The target is a DUF4252 domain-containing protein from Bacteroidales, or possibly one domain of it.

Target sequence: MKQNILYKRLAMLFFTIIMTSIVFAQNQLTEQIKRRAAEKVGQMNDYISFMANKNKKANTRLYYKKKALNLFVGCGESYEEDGVRKEGVQMEVTSIKRKTKSRRLMKTYFQSLIDLGYSQVNITSTDIADIKVSQLQKIGENLFVCTCYFEQAFIGYQDGRPIYKDITRKHVKCYVFAEETENGTELMILLGDVTADETRKL

Starting nanobody, numbered sequentially along the chain: QVQLQESGGGLVEAGGSLRLSCLGSGLSISRYYMGWFRQAPGKEREFVASISGRGTTTNYADSVKGRFTISRDNAKNTVYLQMSSLKPEDTAVYYCAGRRYLRWDVWGQGTQVTVSS

Predicted structure:
């Protein structure tokens, strides 16, 4: 009788220790994934700033367009989600001057940044450390999604004078491909559509 | 360089069965959703079936549900399509494909399936 009670108490303690260790390991992987997602968004924002920067040479700006597109599912070209073919990831575009939002293929949007008619363009974005990342949601075998939230300030200049300023609150879908191997979890993070939630005067 | 090679096509009578195979070479299929597509003369290529990397999730086009079964053997680096109750409208070139990161970017050469009435 007393030995059975002792075994039950020891079994409960062992179970509790195992459950606590499992939760800790899951939290560490989740936080690593969120940091990686924020870093990928930071890379996108850096490349956006570089391709829009009129002080950089044309070939350099086109190079950053290519690098930015490679951060996205489909690399700016078609992909398939839930059996639906999509022509490519999209950027939602808005401004203070426009009443409606519109969506552009990301490759088209990046080219339009390069081709802007301003004499100079300054795009600044939320620092990586301040990018907020949602909880992960599993949407398939080895596939999760989360959302990253950030802001972008846009300043367009003509002959050294700012003639347009806004700030836009955005979010971007992040696809997380997590593959279990003998040596641990292999991760690949690719970006999806970018949504413009709110644009205001800067 | 061929990374996916289909086999098992041929001529079969309506109501018959065929098993298609797709062998990966120079490519580990275990990291891919694998799928079968088909293209009849004068038609666009259409989705037939897919299977996740570990085989836990399968999907089928409505036109083949209940008649076709996709499976995989990752140790043999091979994916299969078991076709039963074949109909003349199943006549097509069948392609094996691999999807990683939401794109079907690896394709086989195709194998002809012809269903006679």

All structures and outcomes here were computed, and none was confirmed by experiment.

The first variant carried R99M, in the binder's CDR3, where the arginine formed a salt bridge with the target's E80. The modelled interaction became much weaker, and no reliable pose emerged. Methionine is long but uncharged, so losing the ion pair probably contributed.

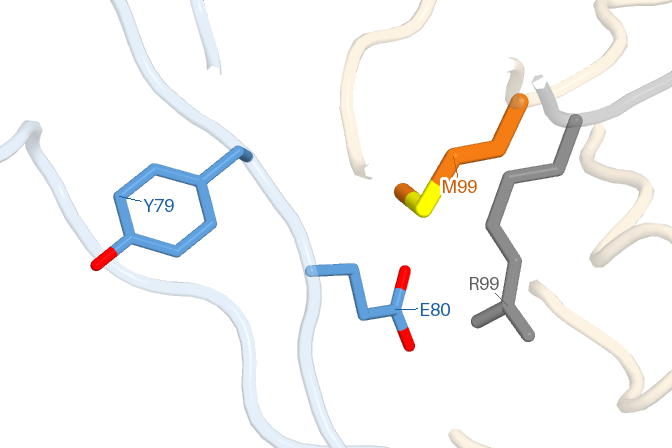
R99M near target Y79 and E80, with the old side chain gray, the new one orange and the target's residues blue. The close-ups each come from a single predicted structure, whose polar contacts are dashed; a bond that most other predictions lack is treated as absent in the text.

R31V changed a CDR1 arginine that lay against the target's E179 and formed salt bridges with both E179 and E186. This greatly weakened the modelled interaction and left the pose uncertain. A short hydrocarbon side chain presumably had little to offer these carboxylates.

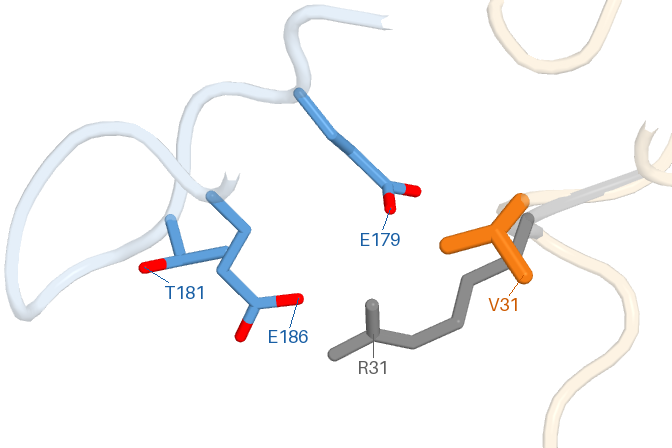
R31V, laid onto the earlier pose, with target E179, T181 and E186.

In CDR2, S52H replaced a serine that hydrogen-bonded to the target's E141. The result was a far weaker modelled interaction, with no dependable placement. Histidine can donate a hydrogen bond too, but its ring may not have fitted where the small hydroxyl did.

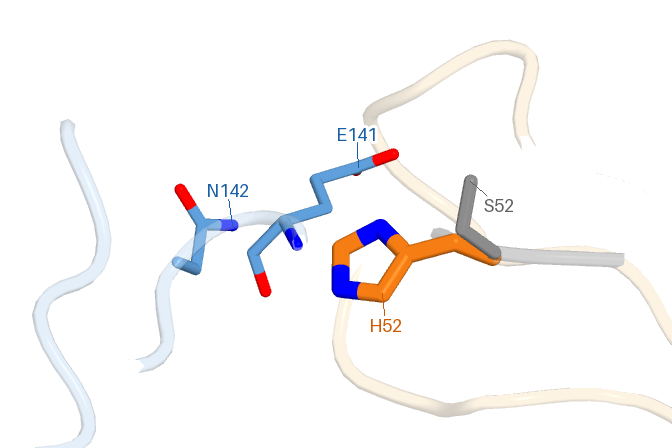
S52H, laid onto the earlier pose, with target E141 and N142.

L102K altered a CDR3 leucine that nestled among the target's V73, Y79, Y175 and F177 and made a backbone-to-backbone hydrogen bond with E80. The modelled interaction weakened sharply, and the binder found no convincing position. Burying a charge in this hydrophobic patch was the likely cost.

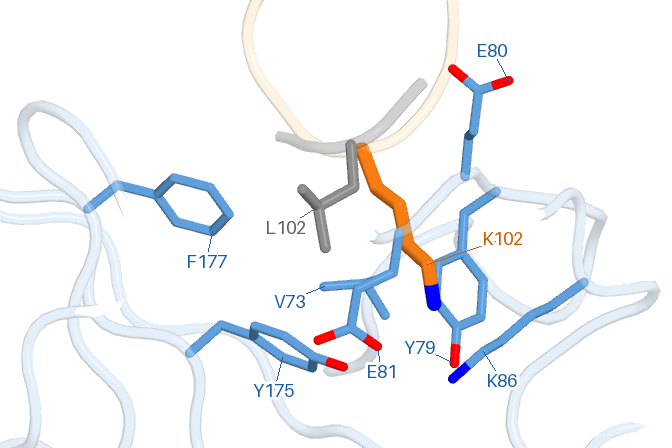
L102K, laid onto the earlier pose, with target residues including V73, Y79, Y175 and F177.

Next door, R103V removed an arginine that hydrogen-bonded to the backbone of the target's G74 and S78 and rested on G74 and Y79. The modelled interaction grew stronger, and this variant became the incumbent. Valine kept only the contact with Y79. A compact, β-branched residue may have steadied the loop enough to outweigh the lost hydrogen bonds.

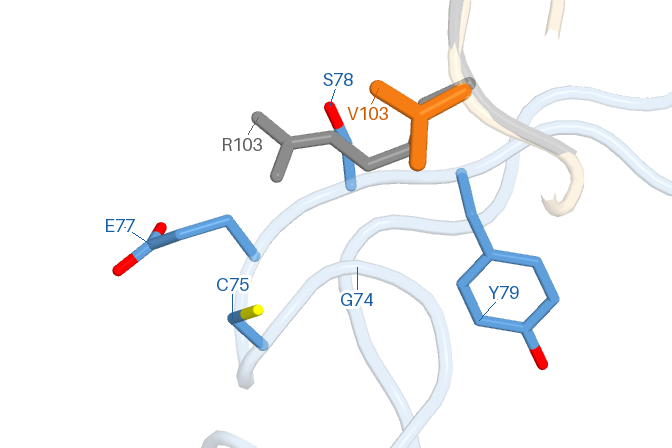
R103V with target G74, C75, E77, S78 and Y79.

With V103 now in place, Y101W enlarged a CDR3 aromatic that sat on the target's F177, M188 and L190. It made the modelled interaction much weaker and gave no trustworthy pose. The surface is hydrophobic, so the trouble was plausibly the size or shape of the indole.

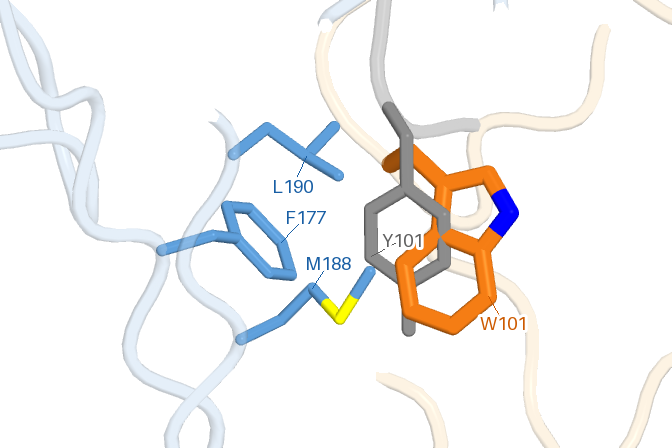
Y101W with target F177, M188 and L190.

L102Y returned to the binder leucine in the patch formed by the target's V73, Y79, Y175 and F177. A large weakening of the modelled interaction followed, with the pose unresolved. Together with the lysine result, this suggested a site suited to a medium-sized, wholly nonpolar side chain.

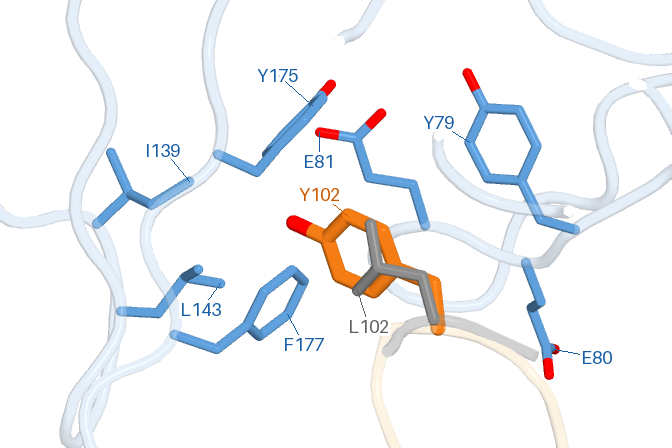
L102Y with target residues including Y79, L143, Y175 and F177.

R99A trimmed the CDR3 arginine paired with the target's E80 to a methyl group. The modelled interaction was weaker than the incumbent's. Alanine made no lasting contact with the target, which again pointed to the value of the salt bridge.

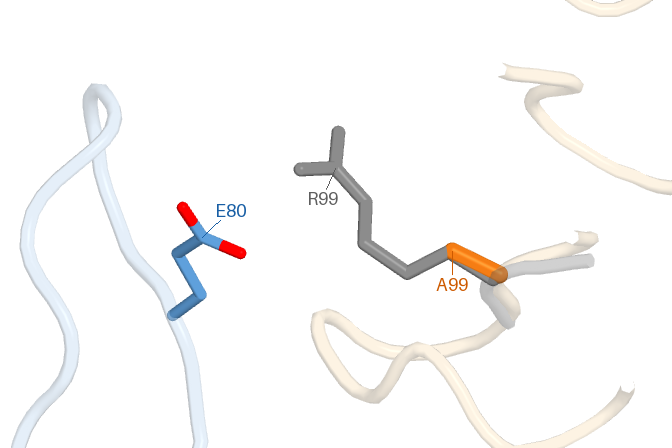
R99A with target E80.

V103L lengthened the binder side chain resting on the target's Y79. The modelled interaction became far weaker, and no credible pose remained. Hydrophobicity alone was evidently not enough. Since the longer arginine had been accommodated, branching and shape probably mattered more than length.

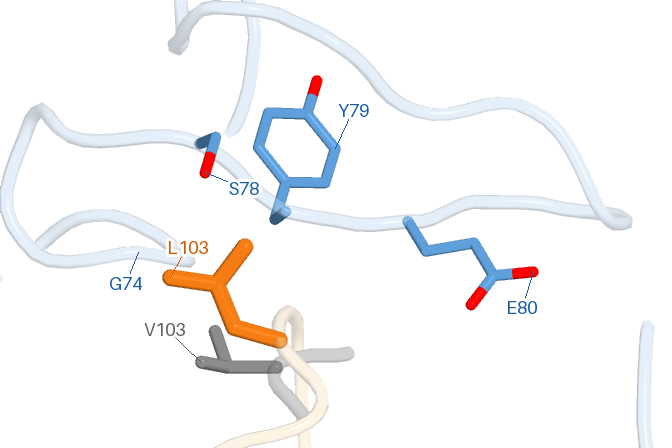
V103L, laid onto the earlier pose, with target G74, S78, Y79 and E80.

S30T added a methyl group to a CDR1 serine that had no consistent contact with the target. The modelled interaction was essentially unchanged, and the incumbent kept its serine. Threonine also stayed clear of the target, which likely explained the indifference.

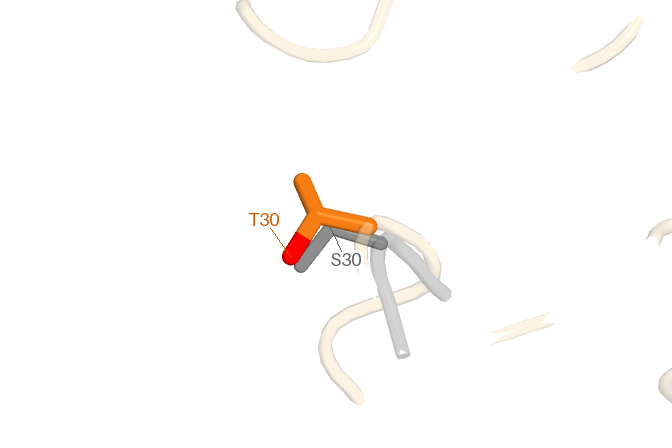
S30T, with no target residue close enough to be drawn.

Y33F took the hydroxyl off a CDR1 tyrosine that only grazed the target's E141. The modelled interaction came out much weaker, without a reliable pose. So faint a contact did not explain so large an effect, though the hydroxyl may have helped organize the binder's own loops.

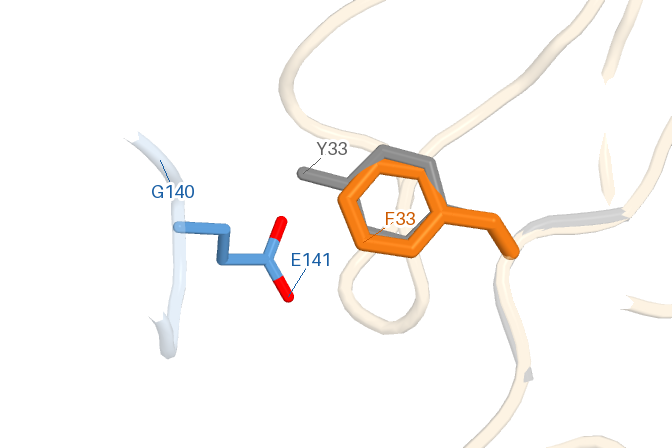
Y33F, laid onto the earlier pose, with target G140 and E141.

R31N put a neutral amide in place of the CDR1 arginine that bridged the target's E179 and E186. Here the modelled interaction weakened greatly, and the placement was doubtful. With polar asparagine faring as poorly as valine, the position appeared to need arginine's charge, its reach or both.

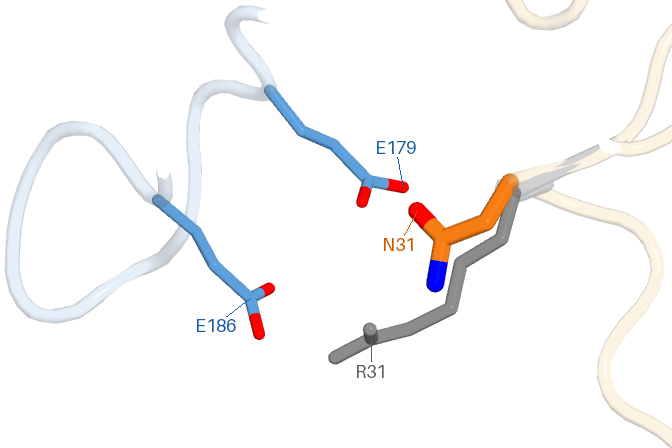
R31N, laid onto the earlier pose, with target E179 and E186.

R54V changed a CDR2 arginine that engaged the target's E141 through packing, a salt bridge and a backbone hydrogen bond. The modelled interaction got weaker. Valine touched the target's E180 instead, while binder R31 lost its packing and salt bridge with E179, and binder Y101 moved against that residue. Losing the hold on E141 seemed to have shifted the whole nanobody.

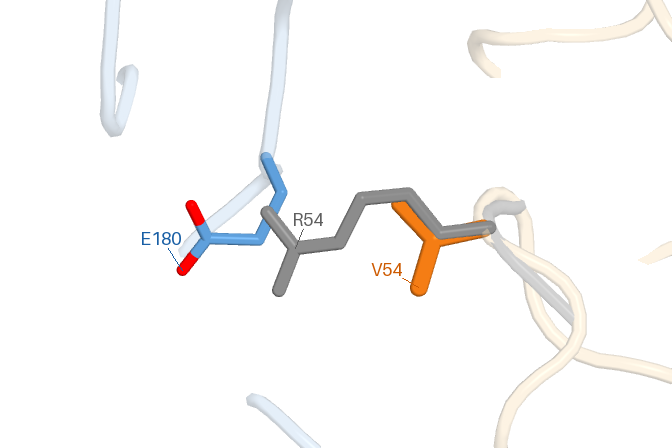
R54V with target E180, the old binder laid onto the new pose.

R99M was then tried on the V103 background, where the binder's arginine still paired with the target's E80. Once more the modelled interaction was far weaker and the pose uncertain. Every neutral replacement tried here had lost ground, consistent with a need for the charge, but the contacts did not show why methionine cost more than alanine.

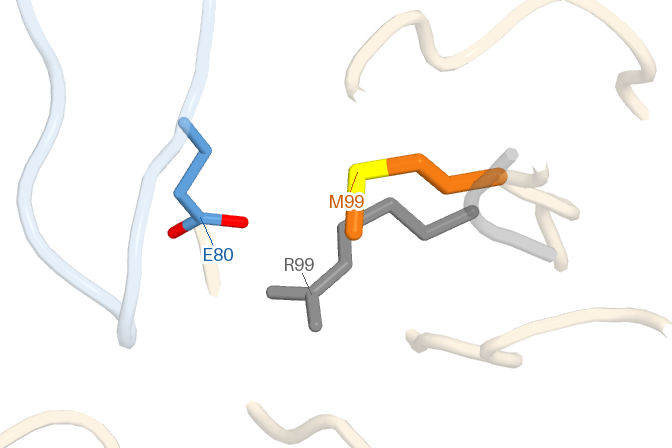
R99M with target E80.

S52Y placed a large aromatic at the CDR2 serine that touched and hydrogen-bonded to the target's E141. This left the modelled interaction weaker. Tyrosine lay against E141 and N142 and hydrogen-bonded to N142, and binder T57 gained a hydrogen bond to E141. Binder R54, however, gave up its contacts with E141 and bonded to the target's E180 backbone. A ring at position 52 probably disturbed the loop's fit around E141, although this did not explain why histidine had fared worse.

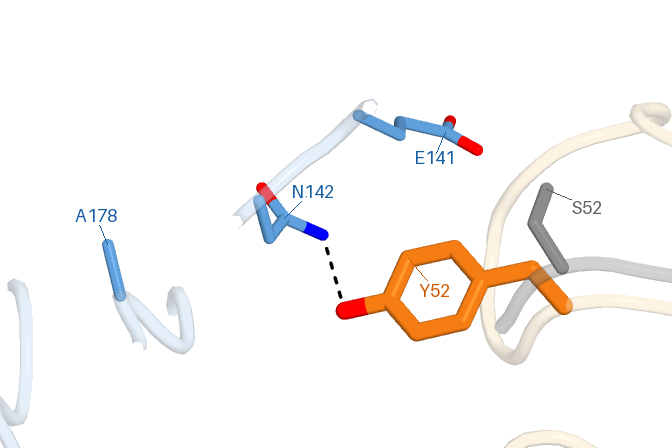
S52Y with target E141, N142 and A178.

G53A gave a side chain to a CDR2 glycine that only brushed the target's E141. The strength of the modelled interaction stayed about the same, so the incumbent stood. Alanine made a backbone hydrogen bond to E141, which apparently added little by itself.

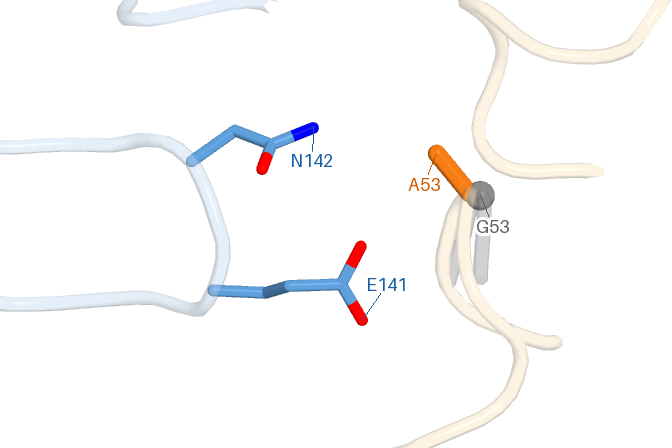
G53A with target E141 and N142.

G53Q put a longer, polar side chain on that same glycine at the edge of the target's E141. The modelled interaction strengthened, and the variant took over as the incumbent. Glutamine made the same kind of backbone hydrogen bond as alanine, so the contacts did not account for the difference. Its side chain may have helped to settle the loop.

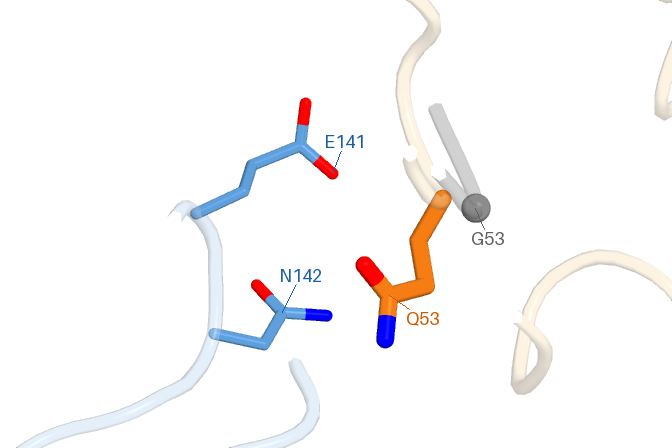
G53Q with target E141 and N142.

With Q53 retained, V103R restored the original arginine in place of the valine on the target's Y79. The modelled interaction became weaker. Arginine regained its packing on G74 and its hydrogen bonds to the G74 and S78 backbone. Elsewhere, binder R31 no longer packed against target E179, T56 lost its backbone hydrogen bond to E141, and W104 stopped packing against E80. The local gains seemed to come at the expense of the wider fit.

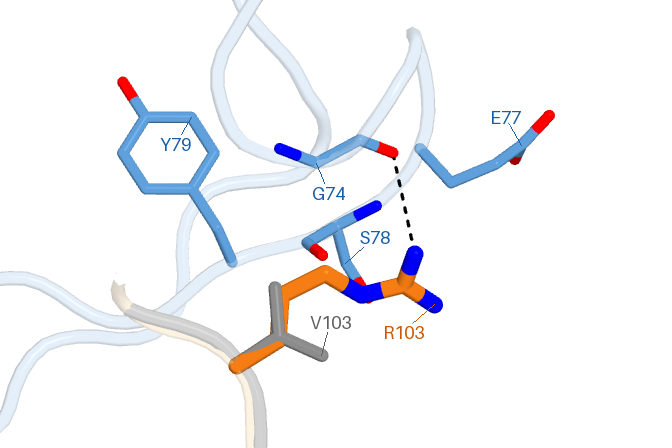
V103R with target G74, E77, S78 and Y79.

The best design was therefore G53Q + R103V. Its modelled interaction was much stronger than that of the starting nanobody, although the predicted interface was only moderately confident.

Final sequence: QVQLQESGGGLVEAGGSLRLSCLGSGLSISRYYMGWFRQAPGKEREFVASISQRGTTTNYADSVKGRFTISRDNAKNTVYLQMSSLKPEDTAVYYCAGRRYLVWDVWGQGTQVTVSS

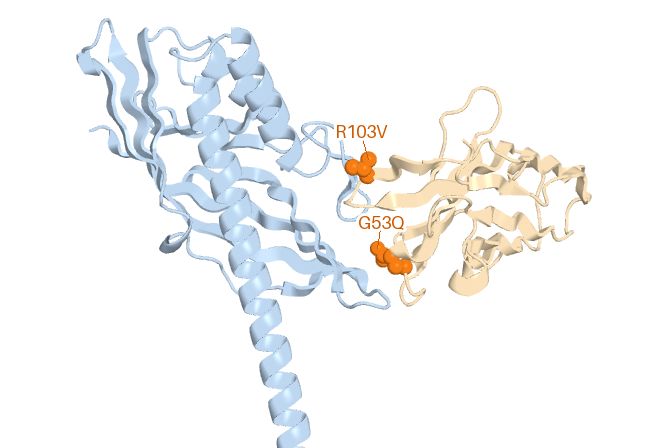
The final complex, with the target pale blue, the binder pale orange and the side chains that differ from the start as orange spheres.

Against this target, the predictions favored a close-fitting hydrophobic CDR3 tip flanked by positive charges. The tip consisted of binder Y101 on target F177, M188 and L190, L102 among V73, Y79, Y175 and F177, and the small, β-branched V103 on Y79. Around it, binder R99 paired with target E80, and R31 with E179 and E186. Binder R100, paired with E179, and W104, against E80, also took part but were never varied.

In CDR2, the predictions favored a loop gathered around the target's E141, with a small hydroxyl at 52, glutamine at 53 and arginine at 54, joined by the untested T56. In the final model R54 still packed against E141 and hydrogen-bonded to it and to N142, but it showed no salt bridge and lay near the like-charged target K138.

The predictions argued against neutral replacements for binder R31, R54 or R99, rings at 52, tryptophan at 101, lysine or tyrosine at 102, leucine or arginine at 103, and removal of the Y33 hydroxyl. They favored preserving the fit of the whole interface over adding contacts at any one residue.